A glutamate at the end of a helix, directly after an arginine and a lysine, stood out in the binding site of this Streptomyces transcriptional regulator. Nearby lay a small nonpolar patch and the first residues of the protein chain. The binder was a nanobody, numbered here sequentially along its chain rather than by an antibody scheme. All structures and changes in binding came from a computational model, and none was measured.

The target sequence was: MTEHQAVLVEAFLQPTRLKIVALLSGCASAQFRSVRDRLELSDSLLSKHVAGLRKEGLVAVHKSFVGGLPHTWLSLTCTGRTAFAGHVAALQKMAADVVWPEDKPATDSAP

The starting nanobody was: QVQLQESGGGLVQAGGSLRLSCATSTHISSFYIMAWFRQAPGKEREFVAVLHIRVSVTDYANSVKNRFTISRDNAKNTVYLQMNSLKPEDTAVYYCAASDRGDGPREVEAYDNWGQGTQVTVSS

Backbone model:
């Protein structure tokens, strides 16, 4: 559907938002309370971060009824999944691009 | 007070290419999404392409995928639509749009800033 670039995503530099997105990346959707409990967050703190992620277009909120009771579901949008993959790729590239000069004399081992 | 100005439209033969530009009066990073829509005579305005500015993700209508590319130049506050392998069916007025929210990017209703449009005509 979409293509990512290996680019850090500012929204994911906030640790709680990164944890939410990483959790959601592993499933099609998850209940709000399941995410809340897994990440040990209050309702208000999770709701605040979800609102920000939703405004970015990265997370979707869906309501449903199970046995007549309302449930709130969270999922990554297609944009959110693509952005997360790009963020991870950017981190991997940063780690791979680190090259330090070798401290040893080069005469016996290098061209 | 944000203004969007499209340019680069014109007449081109089928198989040809055009690049549309959309210049903004503000930094494009102030928007969450910028998009291109098009409208042929007698038809509704339809989604063409979107760039999610803050996360650098693009999306395209199926009819233009692999032929059109949306991109940007932050220094010029400009978003582009590169249109290759043009077909007569691509003939339309192309509109640039922008929004300060990122949800619903394929919907006309998601956008509160629009340009005046630029005509693209593809002859056979």
């Amino acid at each position: 559907m979409t293509e990512h670039q290996a680019v850090l995503v500012e929204a994911f530099l906030q640790p709680t938002r990164l944890k939410i997105v990483a959790l959601l990346s592993g499933c099609a959707s998850a209940q709000f309370r399941s995410v809340r409990d897994r990440l040990e967050l209050s309702d208000s703190l999770l709701s605040k971060h979800v609102a920000g992620l939703r405004k970015e277009g990265l997370v979707a909120v869906h309501k449903s009824f199970v046995g007549g009771l309302p449930h709130t579901w969270l999922s990554l949008t297609c944009t959110g999944r693509t952005a997360f993959a790009g963020h991870v790729a950017a981190l991997q590239k940063m780690a791979a691009d680190v090259v330090w000069p070798e401290d040893k004399p080069a005469t016996d081992s290098a061209p | 007070q944000v203004q969007l100005q499209e340019s680069g439209g014109g007449l081109v033969q089928a198989g040809g290419s055009l690049r549309l530009s959309c210049a903004t009066s503000t930094h494009i990073s102030s928007f969450y999404i910028m998009a291109w829509f098009r409208q042929a005579p007698g038809k509704e305005r339809e989604f063409v392409a979107v760039l999610h500015i803050r996360v650098s993700v693009t999306d395209y209508a199926n009819s233009v995928k692999n032929r059109f590319t949306i991109s940007r130049d932050n220094a010029k506050n400009t978003v582009y639509l590169q249109m290759n392998s043009l077909k007569p069916e691509d003939t339309a007025v192309y509109y640039c749009a922008a929004s300060d929210r990122g949800d619903g990017p394929r919907e006309v209703e998601a956008y509160d800033n629009w340009g005046q449009g630029t005509q693209v005509t593809v002859s056979s």

In the starting model, the nanobody's R54, in CDR2, formed a salt bridge with that glutamate, target E56. From the same loop, H52 hydrogen-bonded to target T79, V55 lay against target V9, L58 and A83, and V57 against target T79, T82 and A83. In CDR1, Y32 rested on target K55 and E56, while G102 in CDR3 made a backbone-to-backbone hydrogen bond with K55. Both chains had an arginine at position 54, so each is identified by its owner.

Every mutation was made in the nanobody. Each mutant was built on and compared with the reference, meaning the best design up to that point, which was initially the starting sequence.

The S29->F/V57->I/E107->D mutant's predicted engagement with the target faded sharply. The model could not settle on a binding pose. S29 in CDR1 and E107 in CDR3 had made no lasting contact, whereas V57 had sat against target T79, T82 and A83. Isoleucine adds only one carbon to valine, but that can be too much in a snug site. Crowding was a plausible explanation, although the other two mutations might have disturbed their loops and could not be excluded.

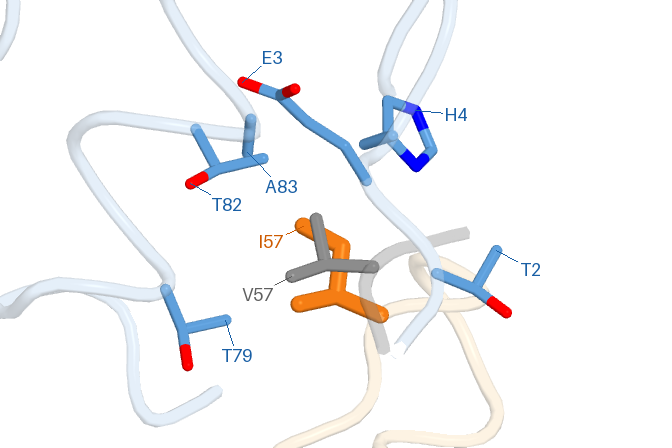
V57->I is shown with target T79, T82, A83 and T2 to H4, with the old side chain in gray, the new one in orange and the target's residues in blue. Throughout, dashed lines are the polar contacts of just the one model drawn; a bond that most other predictions lack is treated as absent in the text.

With D103->G, the modelled complex was looser than with the reference. This CDR3 aspartate had only grazed target R54, K55 and G57, yet no reliable pose emerged without it. Such light contacts did not explain the loss. Glycine removed a negative charge near basic target residues and also made the loop more flexible beside G102, and either change may have mattered.

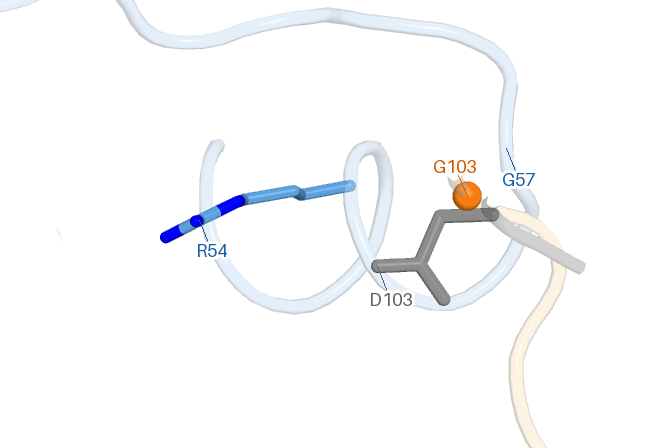
D103->G is shown with target R54 and G57.

Against the target, the T58->W/D103->E/E109->D form was predicted to perform better than the reference. In CDR2, T58 had scarcely reached target T2 and E3. The tryptophan lay along target E3, H4 and Q5, and it hydrogen-bonded to E3, including from backbone to backbone, as neighbouring strands do. In CDR3, glutamate at 103 reached one carbon farther than aspartate, packing against target R54 and forming a salt bridge with it. Position 109 had no stable contact before or after.

A broad ring against a strand and a longer acid facing an arginine both made chemical sense, but their shares of the gain could not be separated. All three mutations were carried into the new reference.

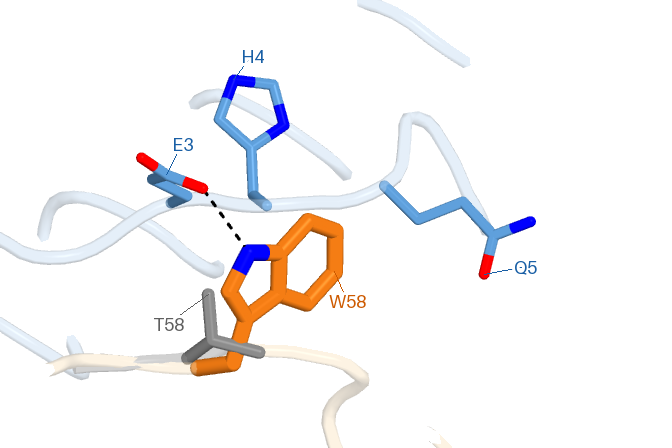
T58->W is shown with target E3, H4 and Q5.

The D59->S mutant's engagement with the target was expected to remain steady. Aspartate and serine both touched target T2 from this position at the end of CDR2, suggesting that the contact did not need a negative charge. The reference kept D59.

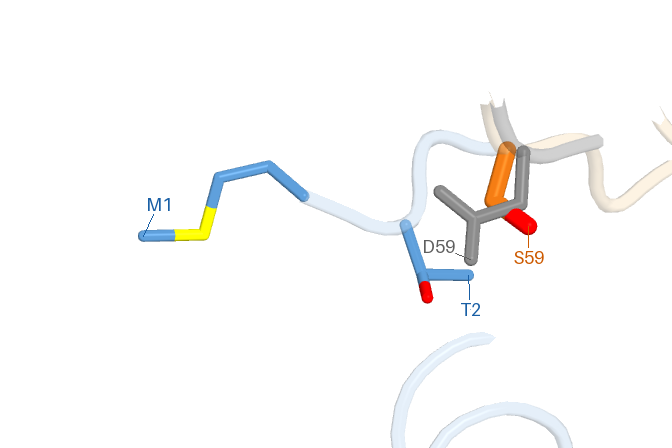
D59->S is shown with target M1 and T2.

The complex bearing Y32->H was predicted to be looser than the reference complex. Tyrosine had covered both K55 and E56 of the target, while the smaller histidine met only E56. The salt bridge between the nanobody's R54 and target E56 also disappeared. A polar ring beside that charged pair may have disturbed its geometry, so the cost could have arisen at a neighbour of the mutated residue.

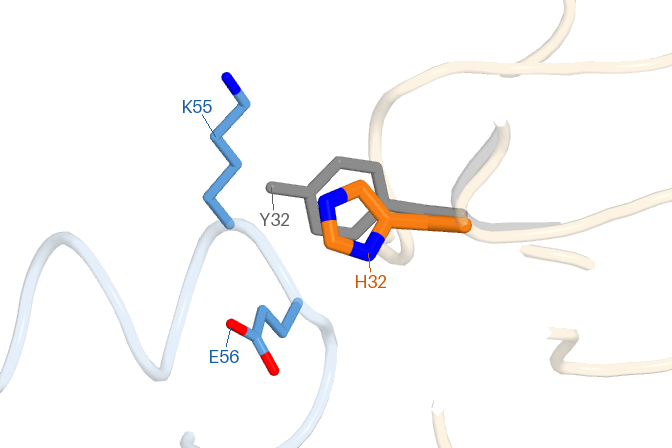
Y32->H is shown with target K55 and E56.

The Y32->R/R101->I/G102->S form performed far worse than the reference in the prediction. No dependable pose was found. Previously, Y32 had rested on target K55 and E56, R101 had brushed K55, and G102 had bonded to its backbone. Arginine at 32 brought positive charge toward a lysine, and serine at 102 added a side chain where two backbones had met closely. Either could have been disruptive, but the combined mutant identified no single cause.

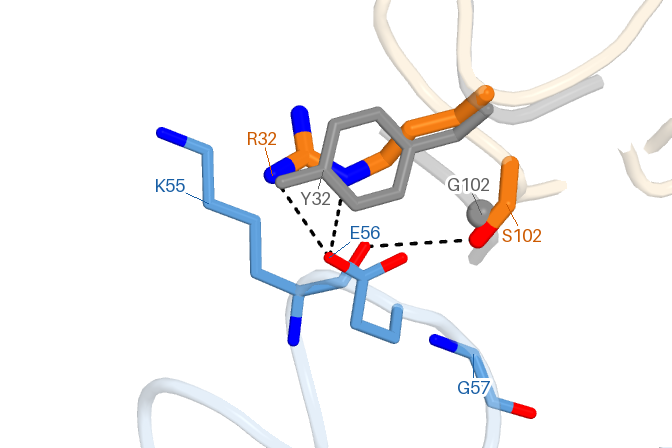
Y32->R and G102->S are shown with target K55, E56 and G57.

With S56->H, modelled engagement with the target intensified. In the reference, this CDR2 serine already made a backbone-to-backbone hydrogen bond with target Q5. Histidine preserved that bond and laid its side chain against target V7. The gain probably came from covering additional nonpolar surface while leaving the backbone pairing intact. H56 was carried forward, and this mutant became the reference.

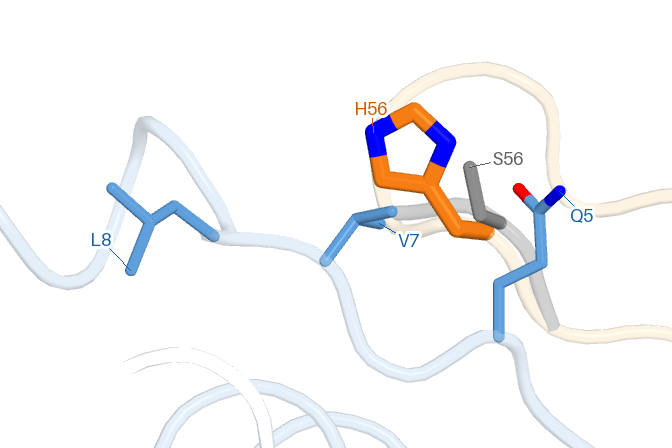
S56->H is shown with target Q5, V7 and L8.

V57->S gave a complex that was computed to be much looser than the reference complex. Valine had by now been touching target T2 as well as T79, T82 and A83. Serine gave up all of these and touched target H4 instead, and the nanobody's R54 lost both its packing and its salt bridge with target E56. Threonine and alanine offer methyl groups that suit a valine but do little for a small polar serine. The distant losses suggested that V57 helped to seat the whole loop.

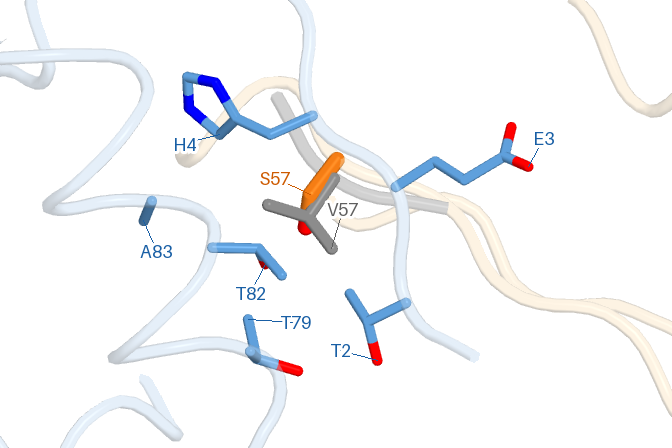
V57->S is shown with target T79, T82, A83 and T2 to H4.

In the model, the W58->Q/R101->E/E103->A form performed worse than the reference. Glutamine at 58 only skimmed target T2 and Q5, losing the tryptophan's packing and its hydrogen bonds to E3. Along the same stretch, H56 lost its backbone bond to target Q5 and V57 lost touch with T2. Alanine at 103 could not keep the salt bridge to target R54.

Glutamate at 101 did settle against target K55, which arginine had barely reached, but this evidently did not compensate. The result was consistent with useful roles for W58 and E103, without isolating either.

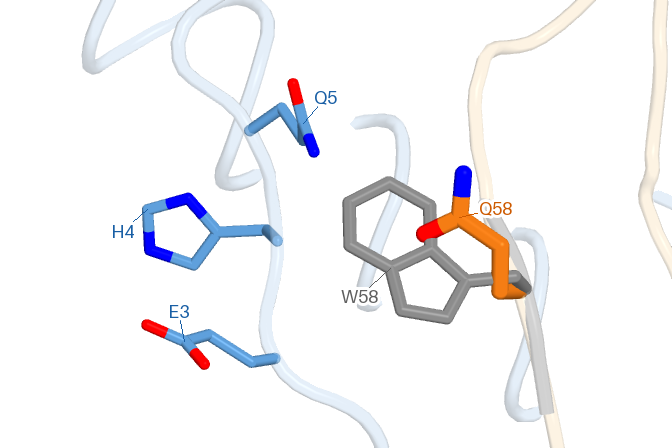
W58->Q is shown with target E3, H4 and Q5.

Predicted engagement fell steeply for the H52->Y/V55->S/E103->S mutant. The model gave no trustworthy pose. H52 had hydrogen-bonded to target T79, V55 had occupied the nonpolar patch of target V9, L58 and A83, and E103 had paired with target R54. Tyrosine is longer than histidine and places its polar group elsewhere, while serine can neither cover a nonpolar patch well nor form a salt bridge. Any of these mismatches could have contributed.

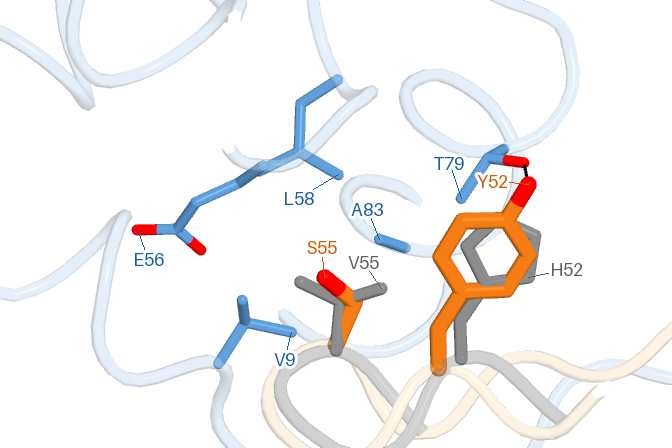
V55->S and H52->Y are shown with target V9, E56, L58, T79 and A83.

The modelled complex bearing G102->L was far looser than the reference complex. Leucine pressed against target E56, but the backbone hydrogen bond to target K55 was gone. E103 also lost its salt bridge with target R54, and the nanobody's R54 no longer packed on E56. Having no side chain, glycine can approach another backbone closely and adopt angles that other residues find difficult. Leucine probably displaced this part of CDR3, an explanation that also fitted the earlier mutant containing serine here.

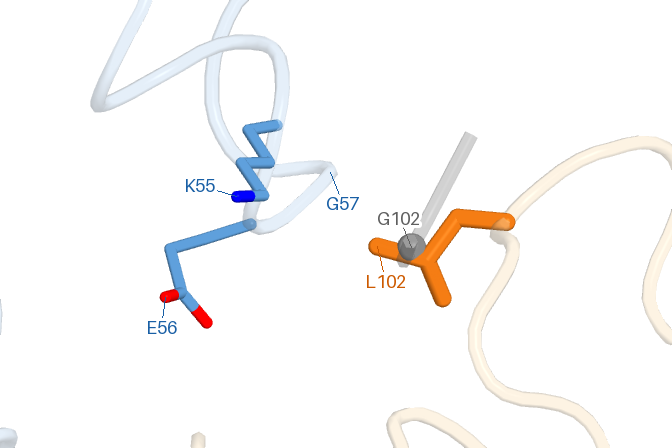
G102->L is shown with target K55, E56 and G57.

Against the target, the Y32->A form was expected to perform better than the reference. Alanine hardly touched target K55 and E56, where tyrosine had packed. The nanobody's R54 also stopped packing on E56, although their salt bridge survived, as it had not with histidine at 32.

The contacts, which only diminished, did not explain the improvement. One possibility was that a small, neutral side chain left the surrounding charged groups room to settle, whereas histidine, and perhaps arginine, interfered with them. A32 was kept in the new reference.

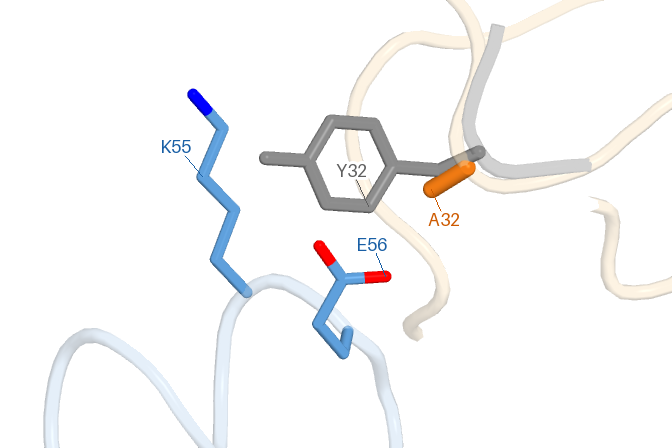
Y32->A is shown with target K55 and E56.

The H56->Q mutant's computed engagement with the target weakened. Glutamine still touched target V7, but the backbone hydrogen bond to target Q5 was lost. Serine had supported that bond too, so it did not require a ring. Glutamine apparently shifted the local backbone, and contact with V7 alone was not enough to make up for it.

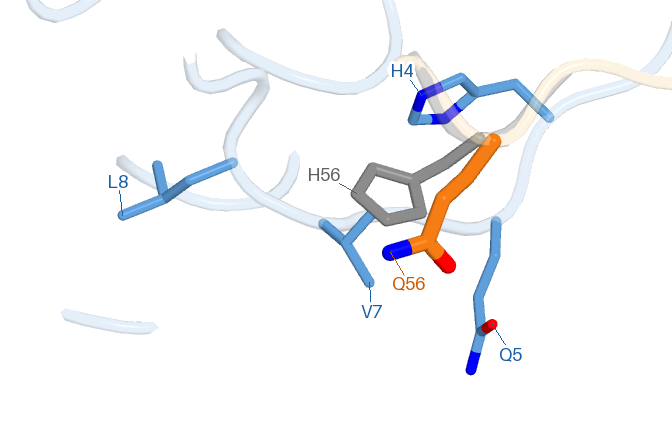
H56->Q is shown with target H4, Q5, V7 and L8.

With V108->P, the complex was predicted to be about as tight as with the reference. Neither residue made steady contact with the target. Proline restricts the backbone, but this part of CDR3 seemed to tolerate it. The reference retained V108.

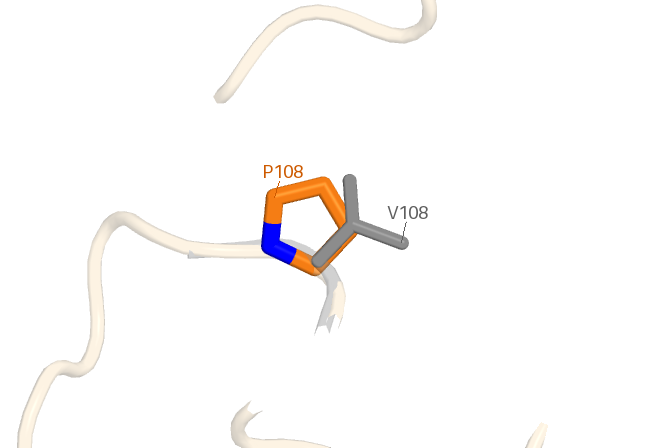
V108->P is shown with no target residue close enough to be drawn.

The H56->F/D100->A/G102->P form was computed to perform much worse than the reference. Phenylalanine preserved both the backbone bond to target Q5 and the packing on V7, while alanine at 100 gave up only a faint contact with target K55. The larger changes surrounded position 102. Proline lay against target E56 and G57 without the backbone bond to K55, and E103 came away from target R54, losing its salt bridge.

Proline has no backbone amide hydrogen to donate and little of glycine's freedom. The resemblance to G102->L made it the likeliest cause, though it was not tested alone.

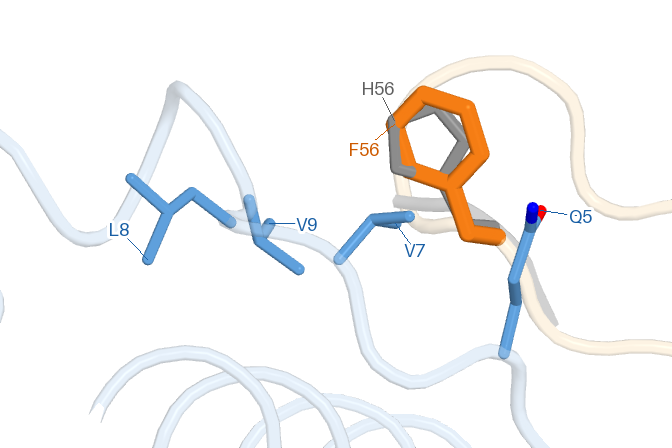
H56->F is shown with target Q5, V7, L8 and V9.

For the E107->D mutant, predicted engagement held steady. Neither acid had a persistent target contact. Elsewhere, a hydrogen bond that D59 had by then formed with the backbone of target M1 disappeared, at no evident cost. The result suggested that E107->D alone had not caused the large loss seen alongside S29->F and V57->I, although the background now differed. The reference was unchanged.

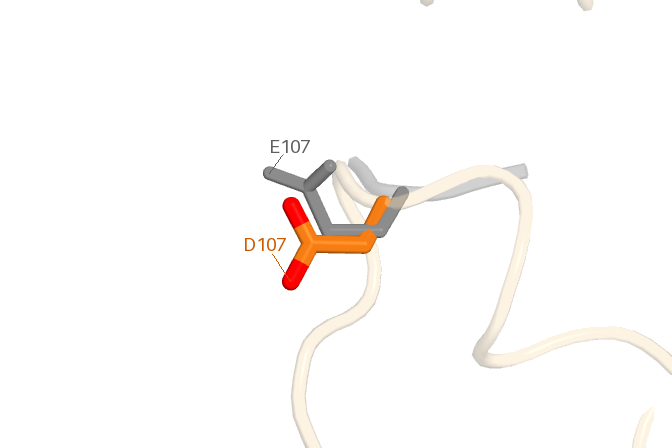
E107->D is shown with no target residue close enough to be drawn.

The modelled complex bearing D100->G was essentially no different from the reference complex. Aspartate and glycine both merely grazed target K55. An acid near a lysine can look useful, but this side chain appeared to contribute little. D100 remained in the reference.

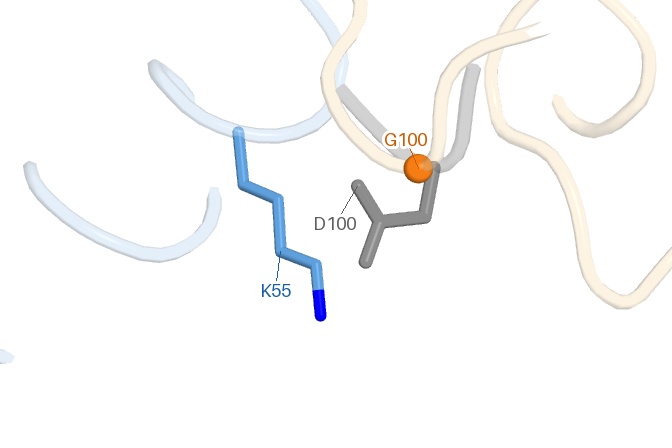
D100->G is shown with target K55.

According to the model, the V57->W form performed far worse than the reference. Tryptophan still met target T79 and T82, but lost A83 and T2. On either side of it, H56 lost its backbone bond to target Q5 and W58 lost its hydrogen bonds to target E3. The large ring probably pushed CDR2 off the target strand. Together with the serine result and, less certainly, the isoleucine mutant, this suggested a site closely fitted to valine.

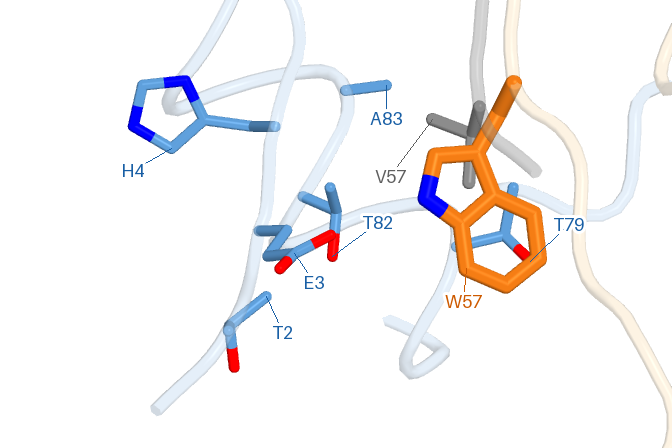
V57->W is shown with target T79, T82, A83 and T2 to H4.

D59->S, made on the current reference, left expected engagement with the target about the same. Here aspartate had packed on target M1 and T2 and hydrogen-bonded to the M1 backbone, whereas serine kept only the T2 contact. The end of a chain is often mobile and exposed to water, which may explain why that bond counted for so little. D59 was retained.

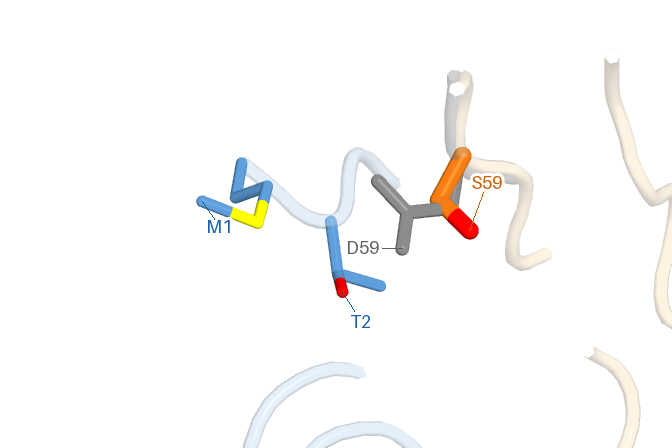
D59->S is shown with target M1 and T2.

The best design overall was therefore the reference established by Y32->A, carrying Y32->A/S56->H/T58->W/D103->E/E109->D relative to the start. It was predicted to bind far better than the starting nanobody, and its interface was modelled with confidence.

Its sequence was: QVQLQESGGGLVQAGGSLRLSCATSTHISSFAIMAWFRQAPGKEREFVAVLHIRVHVWDYANSVKNRFTISRDNAKNTVYLQMNSLKPEDTAVYYCAASDRGEGPREVDAYDNWGQGTQVTVSS

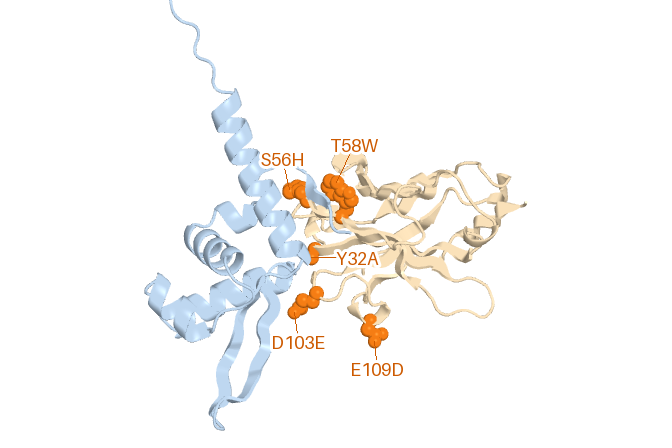
The whole final complex is shown with the target in pale blue, the nanobody in pale orange and the side chains that differ from the start as orange spheres.

For this target, the predictions favored an interface carried mainly by CDR2. That meant compact nonpolar side chains at nanobody positions 55 and 57, facing target V9, L58, T79, T82 and A83, with the clearest evidence for valine at 57. It also meant backbone pairing with target E3 and Q5, accompanied by a broad aromatic residue at 58 and a histidine at 56 that reached V7. H52 supplied a hydrogen bond to target T79, though its contribution was never isolated.

At the charged helix end, the favored arrangement paired the nanobody's R54 with target E56, placed glycine at 102 against the backbone of target K55, and extended a glutamate from 103 to target R54. Position 32 did best with a small, neutral alanine, while 59, 100, 107 and 108 tolerated the individual mutations tried. The predictions argued against a polar or bulky replacement at 57, a side chain at 102, histidine at 32, glutamine at 56 and removal of the acid at 103. Added contact was favored only when it left the neighbouring backbone bonds and salt bridges in place.